Engineer: Which surface does this antibody Fv cover? Its target is a flatworm Replication factor C C-terminal domain-containing protein.

Target: MVTSENVFKVCDEPHPMLVKQLLDECVKGQLSAAHKILRHLWTLGYSAEDILSILFRVLKNHPMEEYIKLEFLREVGLVHLRVAEGLGTHLQLAGLVARLCKVVLPGSAV

Starting design: VH: QVQLQQSDAELVKPGASVKISCKASGYTFTDYEMHWAKQKPEQGLEWIGYIDPSIGGTKYNEKFKGKATLTADKSSSTAYMQLNSLTSEDSAVYFCKRNPLAHWGQGTTLTVSS VL: DIQMTQSPASLSVSVGETVTITCRASENIDDFLAWYQQKQGKSPQLLVYAAKYLADGVPSRFSGSGSGTQYSLKINSLQSEDFGSYYCQHYYQLPYTFGGGTRLEIK

The predicted pose of the binder on its target:
């Protein structure tokens, strides 16, 4: 007999759509909107390690121009290293978002 | 697996103090704020405050300043809330809760009775 | 302090019905809003965060919406396991505050 009680489990990761939205705002160069989403993530209490791990995973499969994706993967990886070495602060994540938004600005060089 | 195990129910006299514990496991204790909430019988949730276990920094709802003191012991991965000068208005269920969102302790029932 | 006004205080409804619970903030909370379900004798459990995102494992019959000061939780096609109490909470700025709750009773 199957019980009818639903168990709501919350994993340690943010909802993928919120992270996808963060990436979309970065691709559009919308710094203010991207920072608002980052503020949601950390006022919700996700660690820097949690945010970077899901961001990397979502980014690998996110539809975007290849050169932008490669630059985003590089930036996420570099910040992940700094956080893993104990430099994990909100400044590292805010700096990441700012650098991701800046990738879009030079993209007109093609 | 994240678990927050709270101390057992307390029955205490008015004017006493009580210290409720919240032992964390399944995650890195110092990476997350520990929040506390009060629920009076039949409803009514109130946010009490939080502690950042890494630095011991606290923030309190103004209503609970002087009533509640939040501490944490990194070595045992345990957060504590001390409630002072107890009255019948302090009778409630008290929860610890890790941010983010959904990891709540099972609750500790406090009954203040003569 | 931001006050959260939640309505209705209680509802008595049948399985299969659709329910909307509302929560009004006294000032803009910019989608920094969560919804919780609490079964009697249990801890609250997260349903929705950031106004509209379902927590992992929450059935799709739940949805959150709203912006600014006005927010709603909708439950489509109620199931027997959905009865209990529901609370909103803002986390826009300290102190965080909860709505007064909605008791959902299933006929």
């Amino acid at each position: 007999m199957v019980t009818s009680e639903n168990v709501f489990k919350v994993c340690d990761e943010p909802h993928p759509m919120l992270v996808k939205q963060l990436l979309d705002e970065c691709v559009k160069g919308q710094l203010s909107a991207a920072h608002k989403i980052l503020r949601h993530l950390w006022t919700l209490g996700y660690s820097a390690e949690d945010i970077l791990s899901i961001l990397f995973r979502v980014l690998k499969n996110h539809p975007m121009e290849e050169y932008i994706k490669l630059e985003f993967l590089r930036e996420v990886g570099l910040v992940h290293l700094r956080v893993a070495e104990g430099l994990g602060t909100h400044l590292q994540l805010a700096g990441l978002v700012a650098r991701l938004c800046k990738v879009v600005l030079p993209g007109s060089a093609v | 697996q994240v678990q927050l195990q709270q101390s057992d129910a307390e029955l205490v006299k008015p004017g006493a103090s009580v210290k409720i514990s919240c032992k964390a496991s399944g995650y890195t204790f110092t990476d997350y704020e520990m929040h506390w909430a009060k629920q009076k019988p039949e409803q009514g949730l109130e946010w009490i405050g939080y502690i950042d276990p890494s630095i011991g920094g606290t923030k309190y709802n103004e209503k609970f300043k002087g009533k509640a003191t939040l501490t944490a012991d990194k070595s045992s991965s345990t957060a504590y809330m001390q409630l002072n000068s107890l009255t019948s208005e302090d009778s409630a269920v008290y929860f610890c809760k890790r941010n983010p969102l959904a990891h709540w302790g099972q609750g500790t029932t406090l009954t203040v009775s003569s | 302090d931001i006050q959260m006004t939640q309505s209705p205080a209680s509802l008595s409804v049948s399985v299969g019905e659709t329910v909307t619970i509302t929560c009004r903030a006294s000032e803009n909370i910019d989608d920094f809003l969560a919804w919780y379900q609490q079964k009697q004798g249990k801890s609250p459990q997260l349903l929705v965060y950031a106004a509209k995102y379902l927590a992992d494992g929450v059935p799709s019959r739940f949805s959150g919406s709203g912006s600014g000061t006005q927010y709603s939780l909708k439950i489509n096609s109620l199931q027997s396991e959905d009865f209990g109490s529901y609370y909103c909470q803002h986390y826009y700025q300290l102190p965080y505050t909860f709505g007064g709750g909605t008791r959902l009773e299933i006929k």

Analyst: It covers helical stretches around target Leu18 and from Lys36 to Leu44, plus neighbouring loops carrying Asp12, His15 and Gly45. Every structure and outcome here is a prediction, with no measured affinity behind it. H: and L: mark the binder's heavy and light chains, unprefixed residues are the target's, and numbering is sequential along each chain.

Engineer: Taking the best design so far as the baseline, what do H:p.Asn99Trp, L:p.Phe32Lys and L:p.Asp56Trp do?

Analyst: The variant is far less likely to bind, by the model. The original residues rest against Leu44, Arg39 and His40, and Cys11, respectively. No reliable pose emerges, and no single change can be blamed.

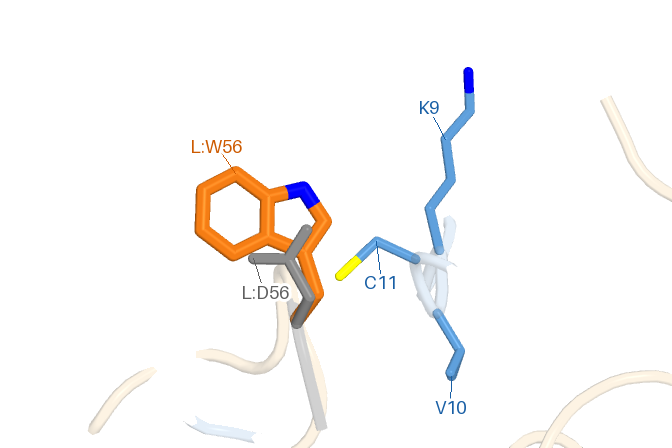
L:p.Asp56Trp is overlaid on the earlier pose near Val10 and Cys11, with the old side chain gray, the new orange and target residues blue. Only one of the repeated predictions is pictured each time, with dashes for its possible hydrogen bonds; the text follows the consensus of the predictions, so the two can differ.

Engineer: What about H:p.Pro100Ala?

Analyst: It is predicted to be neutral, so the baseline stays. In CDR-H3, proline's packing on Leu44 gives way to a backbone hydrogen bond with Thr43. Contacts lost elsewhere, including H:Asn99 against Leu44, may offset that gain.

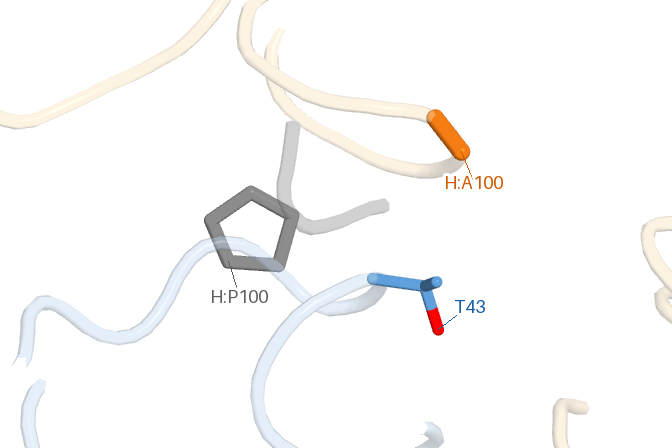
H:p.Pro100Ala appears beside Thr43, with the old binder overlaid on the new pose.

Engineer: And H:p.Pro100Met with L:p.Ala50Leu?

Analyst: The pair is predicted to be strongly deleterious. The proline touches Leu44 and the CDR-L2 alanine touches His40. Larger side chains might crowd that helix, but there is no dependable pose to check.

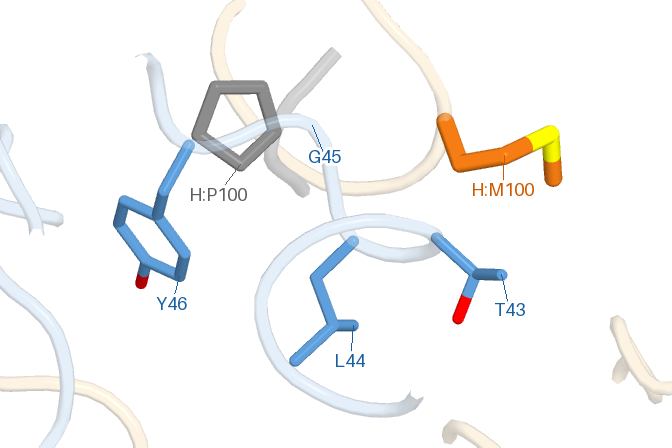
H:p.Pro100Met is overlaid on the earlier pose near Thr43 through Tyr46.

Engineer: How does L:p.Tyr49Arg fare?

Analyst: Binding becomes far less likely, by the model. This framework tyrosine hydrogen-bonds to the His15 backbone and lies against His15 and Leu44. The variant cannot be placed confidently; charged, flexible arginine probably replaces the phenol poorly.

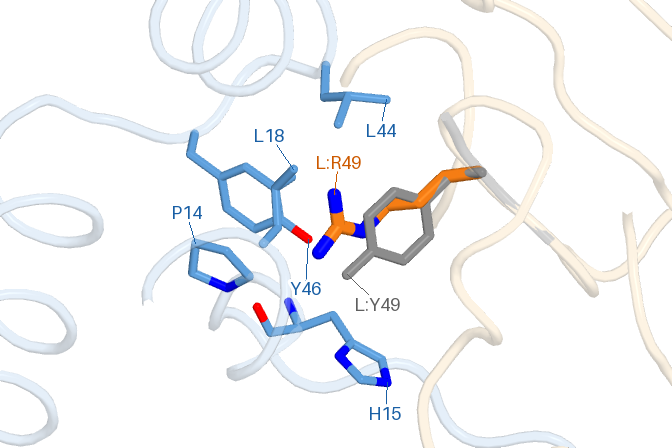
L:p.Tyr49Arg is overlaid on the earlier pose near His15, Leu18 and Leu44.

Engineer: Suppose H:p.Pro100Ala comes with H:p.Ala102Leu?

Analyst: That is predicted to be beneficial and becomes the baseline. The pose shifts, with H:Ala100 bonding backbone to backbone with Thr43. Where H:Ala102 touches Val10, leucine meets Tyr46 and makes a backbone hydrogen bond with Leu44. Since H:p.Pro100Ala alone is neutral, the leucine seems to make the difference, at least in this pairing.

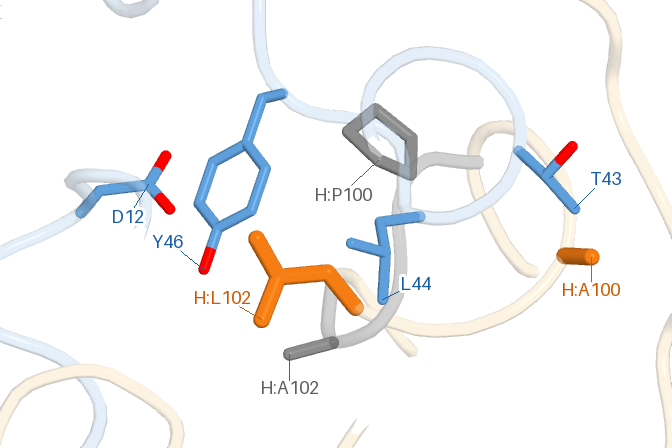
H:p.Pro100Ala and H:p.Ala102Leu appear near Thr43, Leu44 and Tyr46, with the old binder overlaid on the new pose.

Engineer: What follows from H:p.Asp31Glu and L:p.Tyr53Leu?

Analyst: They are predicted to be neutral and are not kept. Either CDR-H1 acid only grazes Trp42. In CDR-L2, leucine retains tyrosine's contacts with His15 and Leu18 but loses Met17 and the Gln21 hydrogen bond. New bonds from H:Tyr32 to Ser47 may compensate.

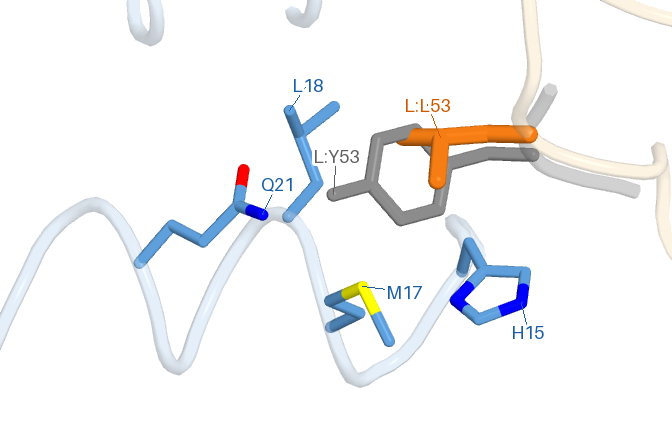
L:p.Tyr53Leu is shown with His15, Met17, Leu18 and Gln21.

Engineer: And H:p.Tyr32Glu, L:p.Phe32Ile and L:p.Tyr53His?

Analyst: Together they are predicted to be strongly deleterious, leaving no trustworthy pose. In the baseline, H:Tyr32 lies against Trp42 and Ser47, L:Phe32 covers Lys36, Arg39 and His40, and L:Tyr53 covers the Leu18 patch. Replacing these large rings plausibly costs packing, though their shares are unknown.

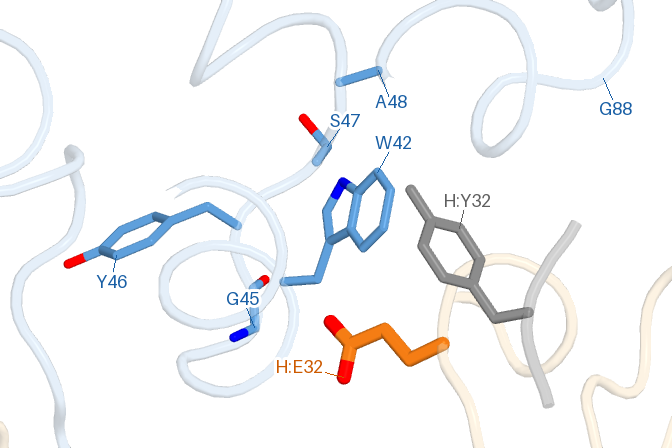
H:p.Tyr32Glu is shown with Trp42, Ser47 and Ala48.

Engineer: What of H:p.Leu102Val, L:p.Asp30Glu and L:p.Tyr91Trp?

Analyst: By the model, this variant is much less likely to bind. The changes look conservative, but they involve leucine's contact with Tyr46, aspartate's salt bridge to Lys36 and tyrosine's hydrogen bond to His40. Exact size may matter, but without a credible pose the cause stays open.

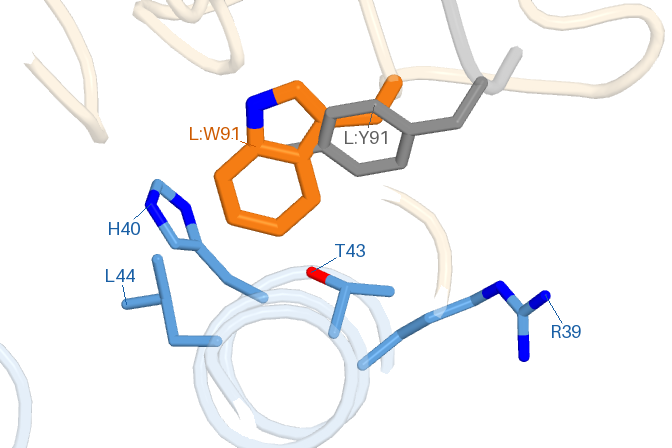
L:p.Tyr91Trp is shown with Arg39, His40, Thr43 and Leu44.

Engineer: What does L:p.Ala55Lys do?

Analyst: It makes binding more likely, by the model, and joins the baseline. The CDR-L2 alanine has no lasting target contact, whereas lysine reaches Asp12 to form a salt bridge. That charge pairing probably explains the gain, though H:His103 also acquires a bond to the Gly45 backbone.

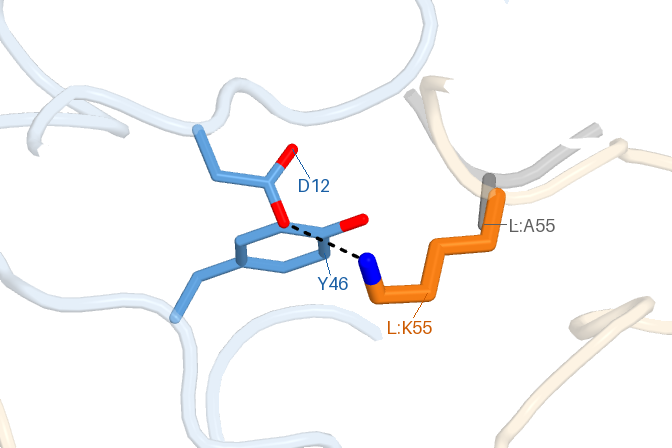
L:p.Ala55Lys is shown with Asp12 and Tyr46.

Engineer: How about H:p.Leu101Ala, H:p.His103Phe and L:p.Asp56Asn?

Analyst: The set is predicted to be beneficial, and all three carry forward. H:Leu101 leans on Thr43 and Leu44; alanine keeps the Leu44 contact and adds a backbone hydrogen bond there. Asparagine removes a negative charge near Asp12, presumably easing repulsion, while phenylalanine gives up histidine's bond to Gly45. The credit cannot be divided.

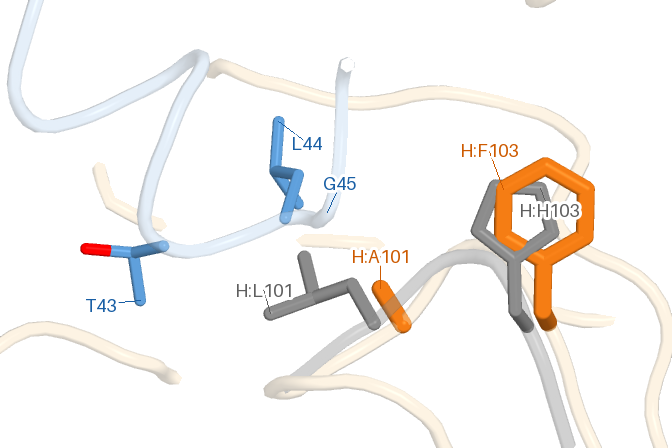
H:p.Leu101Ala and H:p.His103Phe are shown with Thr43, Leu44 and Gly45.

Engineer: And H:p.Glu33Phe, H:p.Phe103Gln and L:p.Tyr49Leu?

Analyst: These are predicted to be strongly deleterious. H:Phe33 loses glutamate's contact with Trp42. L:Leu49 still touches Leu18 and Leu44 but loses Tyr46 and the His15 bond. The losses apparently outweigh a new hydrogen bond from H:Gln103 to Asp12.

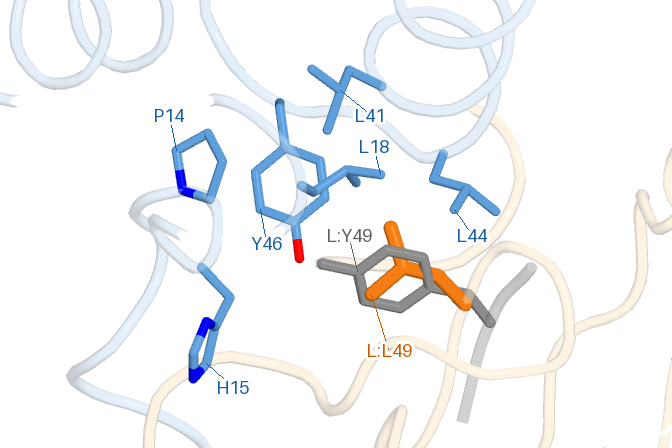
L:p.Tyr49Leu is shown with His15, Leu18, Leu44 and Tyr46.

Engineer: What happens with L:p.Tyr53Glu?

Analyst: The variant is less likely to bind, by the model. Contacts with His15, Met17 and Gln21 disappear, leaving only Leu18. Since leucine appears tolerated here, this patch probably prefers nonpolar bulk to a carboxylate.

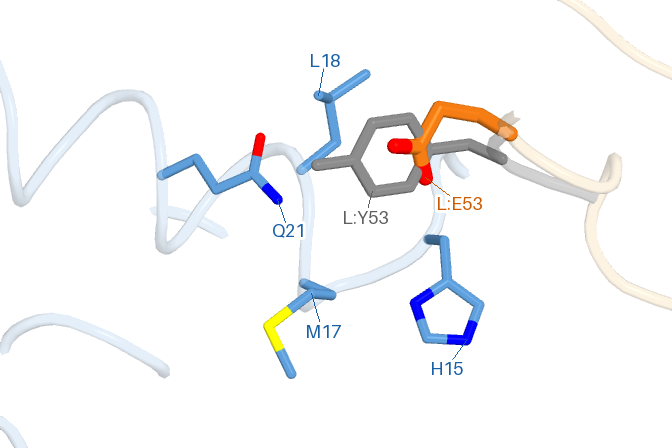
L:p.Tyr53Glu is shown with His15, Met17, Leu18 and Gln21.

Engineer: How do H:p.Tyr32Arg, H:p.Asn99Gln and L:p.Tyr92Trp compare?

Analyst: They are predicted to be neutral, and the baseline stands. Arginine trades tyrosine's Ser47 contact for bonds to the Trp42 and Tyr46 backbones, while glutamine loses asparagine's bond to Trp42. Tryptophan keeps the backbone bond to Arg39 and adds packing there. Gains and losses may cancel.

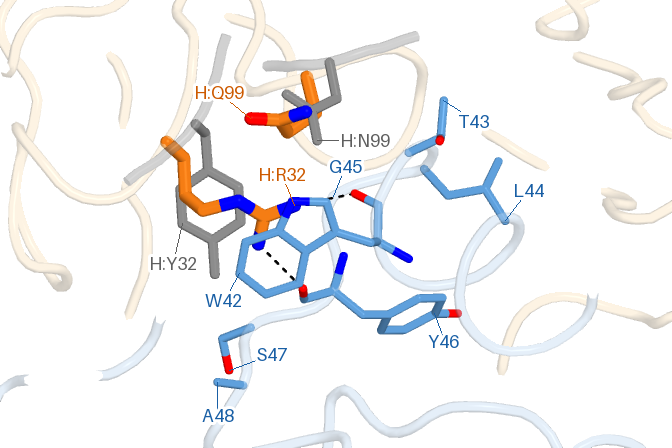
H:p.Tyr32Arg and H:p.Asn99Gln are shown with Trp42 through Ala48.

Engineer: And L:p.Tyr49Phe?

Analyst: That change is predicted to be deleterious. Phenylalanine preserves the contacts with Leu18, Leu44 and Tyr46 but lacks the hydroxyl that bonds to the His15 backbone. That bond therefore seems important, consistent with the arginine and leucine variants.

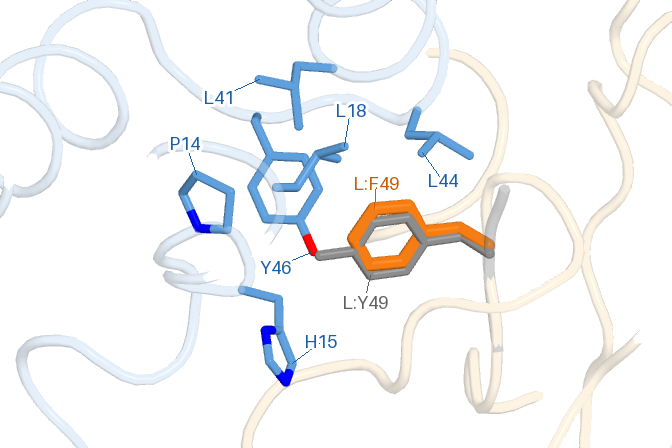
L:p.Tyr49Phe is shown with His15, Leu18, Leu44 and Tyr46.

Engineer: What about H:p.Asn99His?

Analyst: Binding is about as likely as before, by the model, so asparagine stays. Both residues bond to the Trp42 backbone and touch Gly45; histidine's extra packing against Trp42 brings no evident advantage.

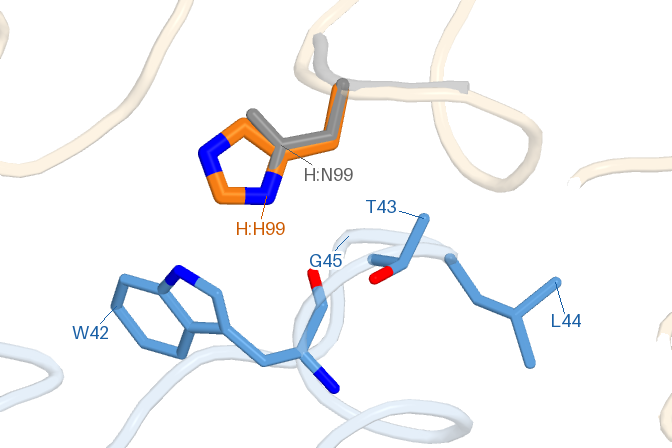
H:p.Asn99His is shown with Trp42 through Gly45.

Engineer: Which design comes out best overall?

Analyst: The one carrying H:p.Pro100Ala, H:p.Leu101Ala, H:p.Ala102Leu, H:p.His103Phe, L:p.Ala55Lys and L:p.Asp56Asn. By the model, it is far more likely to bind than the start, and its interface is confidently predicted.

Final design: VH: QVQLQQSDAELVKPGASVKISCKASGYTFTDYEMHWAKQKPEQGLEWIGYIDPSIGGTKYNEKFKGKATLTADKSSSTAYMQLNSLTSEDSAVYFCKRNAALFWGQGTTLTVSS VL: DIQMTQSPASLSVSVGETVTITCRASENIDDFLAWYQQKQGKSPQLLVYAAKYLKNGVPSRFSGSGSGTQYSLKINSLQSEDFGSYYCQHYYQLPYTFGGGTRLEIK

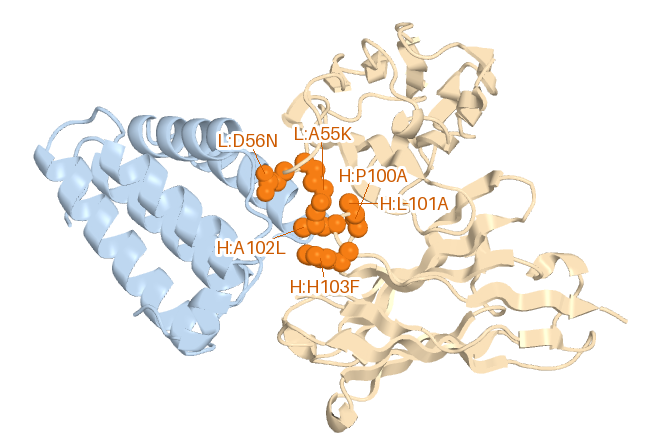
The whole complex shows the target pale blue, the binder pale orange and side chains differing from the start as orange spheres.

Engineer: So what does this target want from a binder?

Analyst: The predictions favor a CDR-H3 that hydrogen-bonds along the target backbone from Trp42 to Gly45, with small H:Ala100 and H:Ala101 and hydrophobic H:Leu102 against Tyr46. They favor L:Tyr49 with its hydroxyl, nonpolar bulk at L:53, and positive L:Lys55 beside uncharged L:Asn56 near Asp12. Aromatic L:Phe32 and L:Tyr91 cover His40, and acidic L:Asp30 pairs with Lys36, though no variant isolates those roles. H:32, H:99 and L:92 allow some latitude. The predictions argue against replacing L:Tyr49, putting glutamate at L:53, replacing several large interface rings together, or enlarging H:100 and L:50 at once.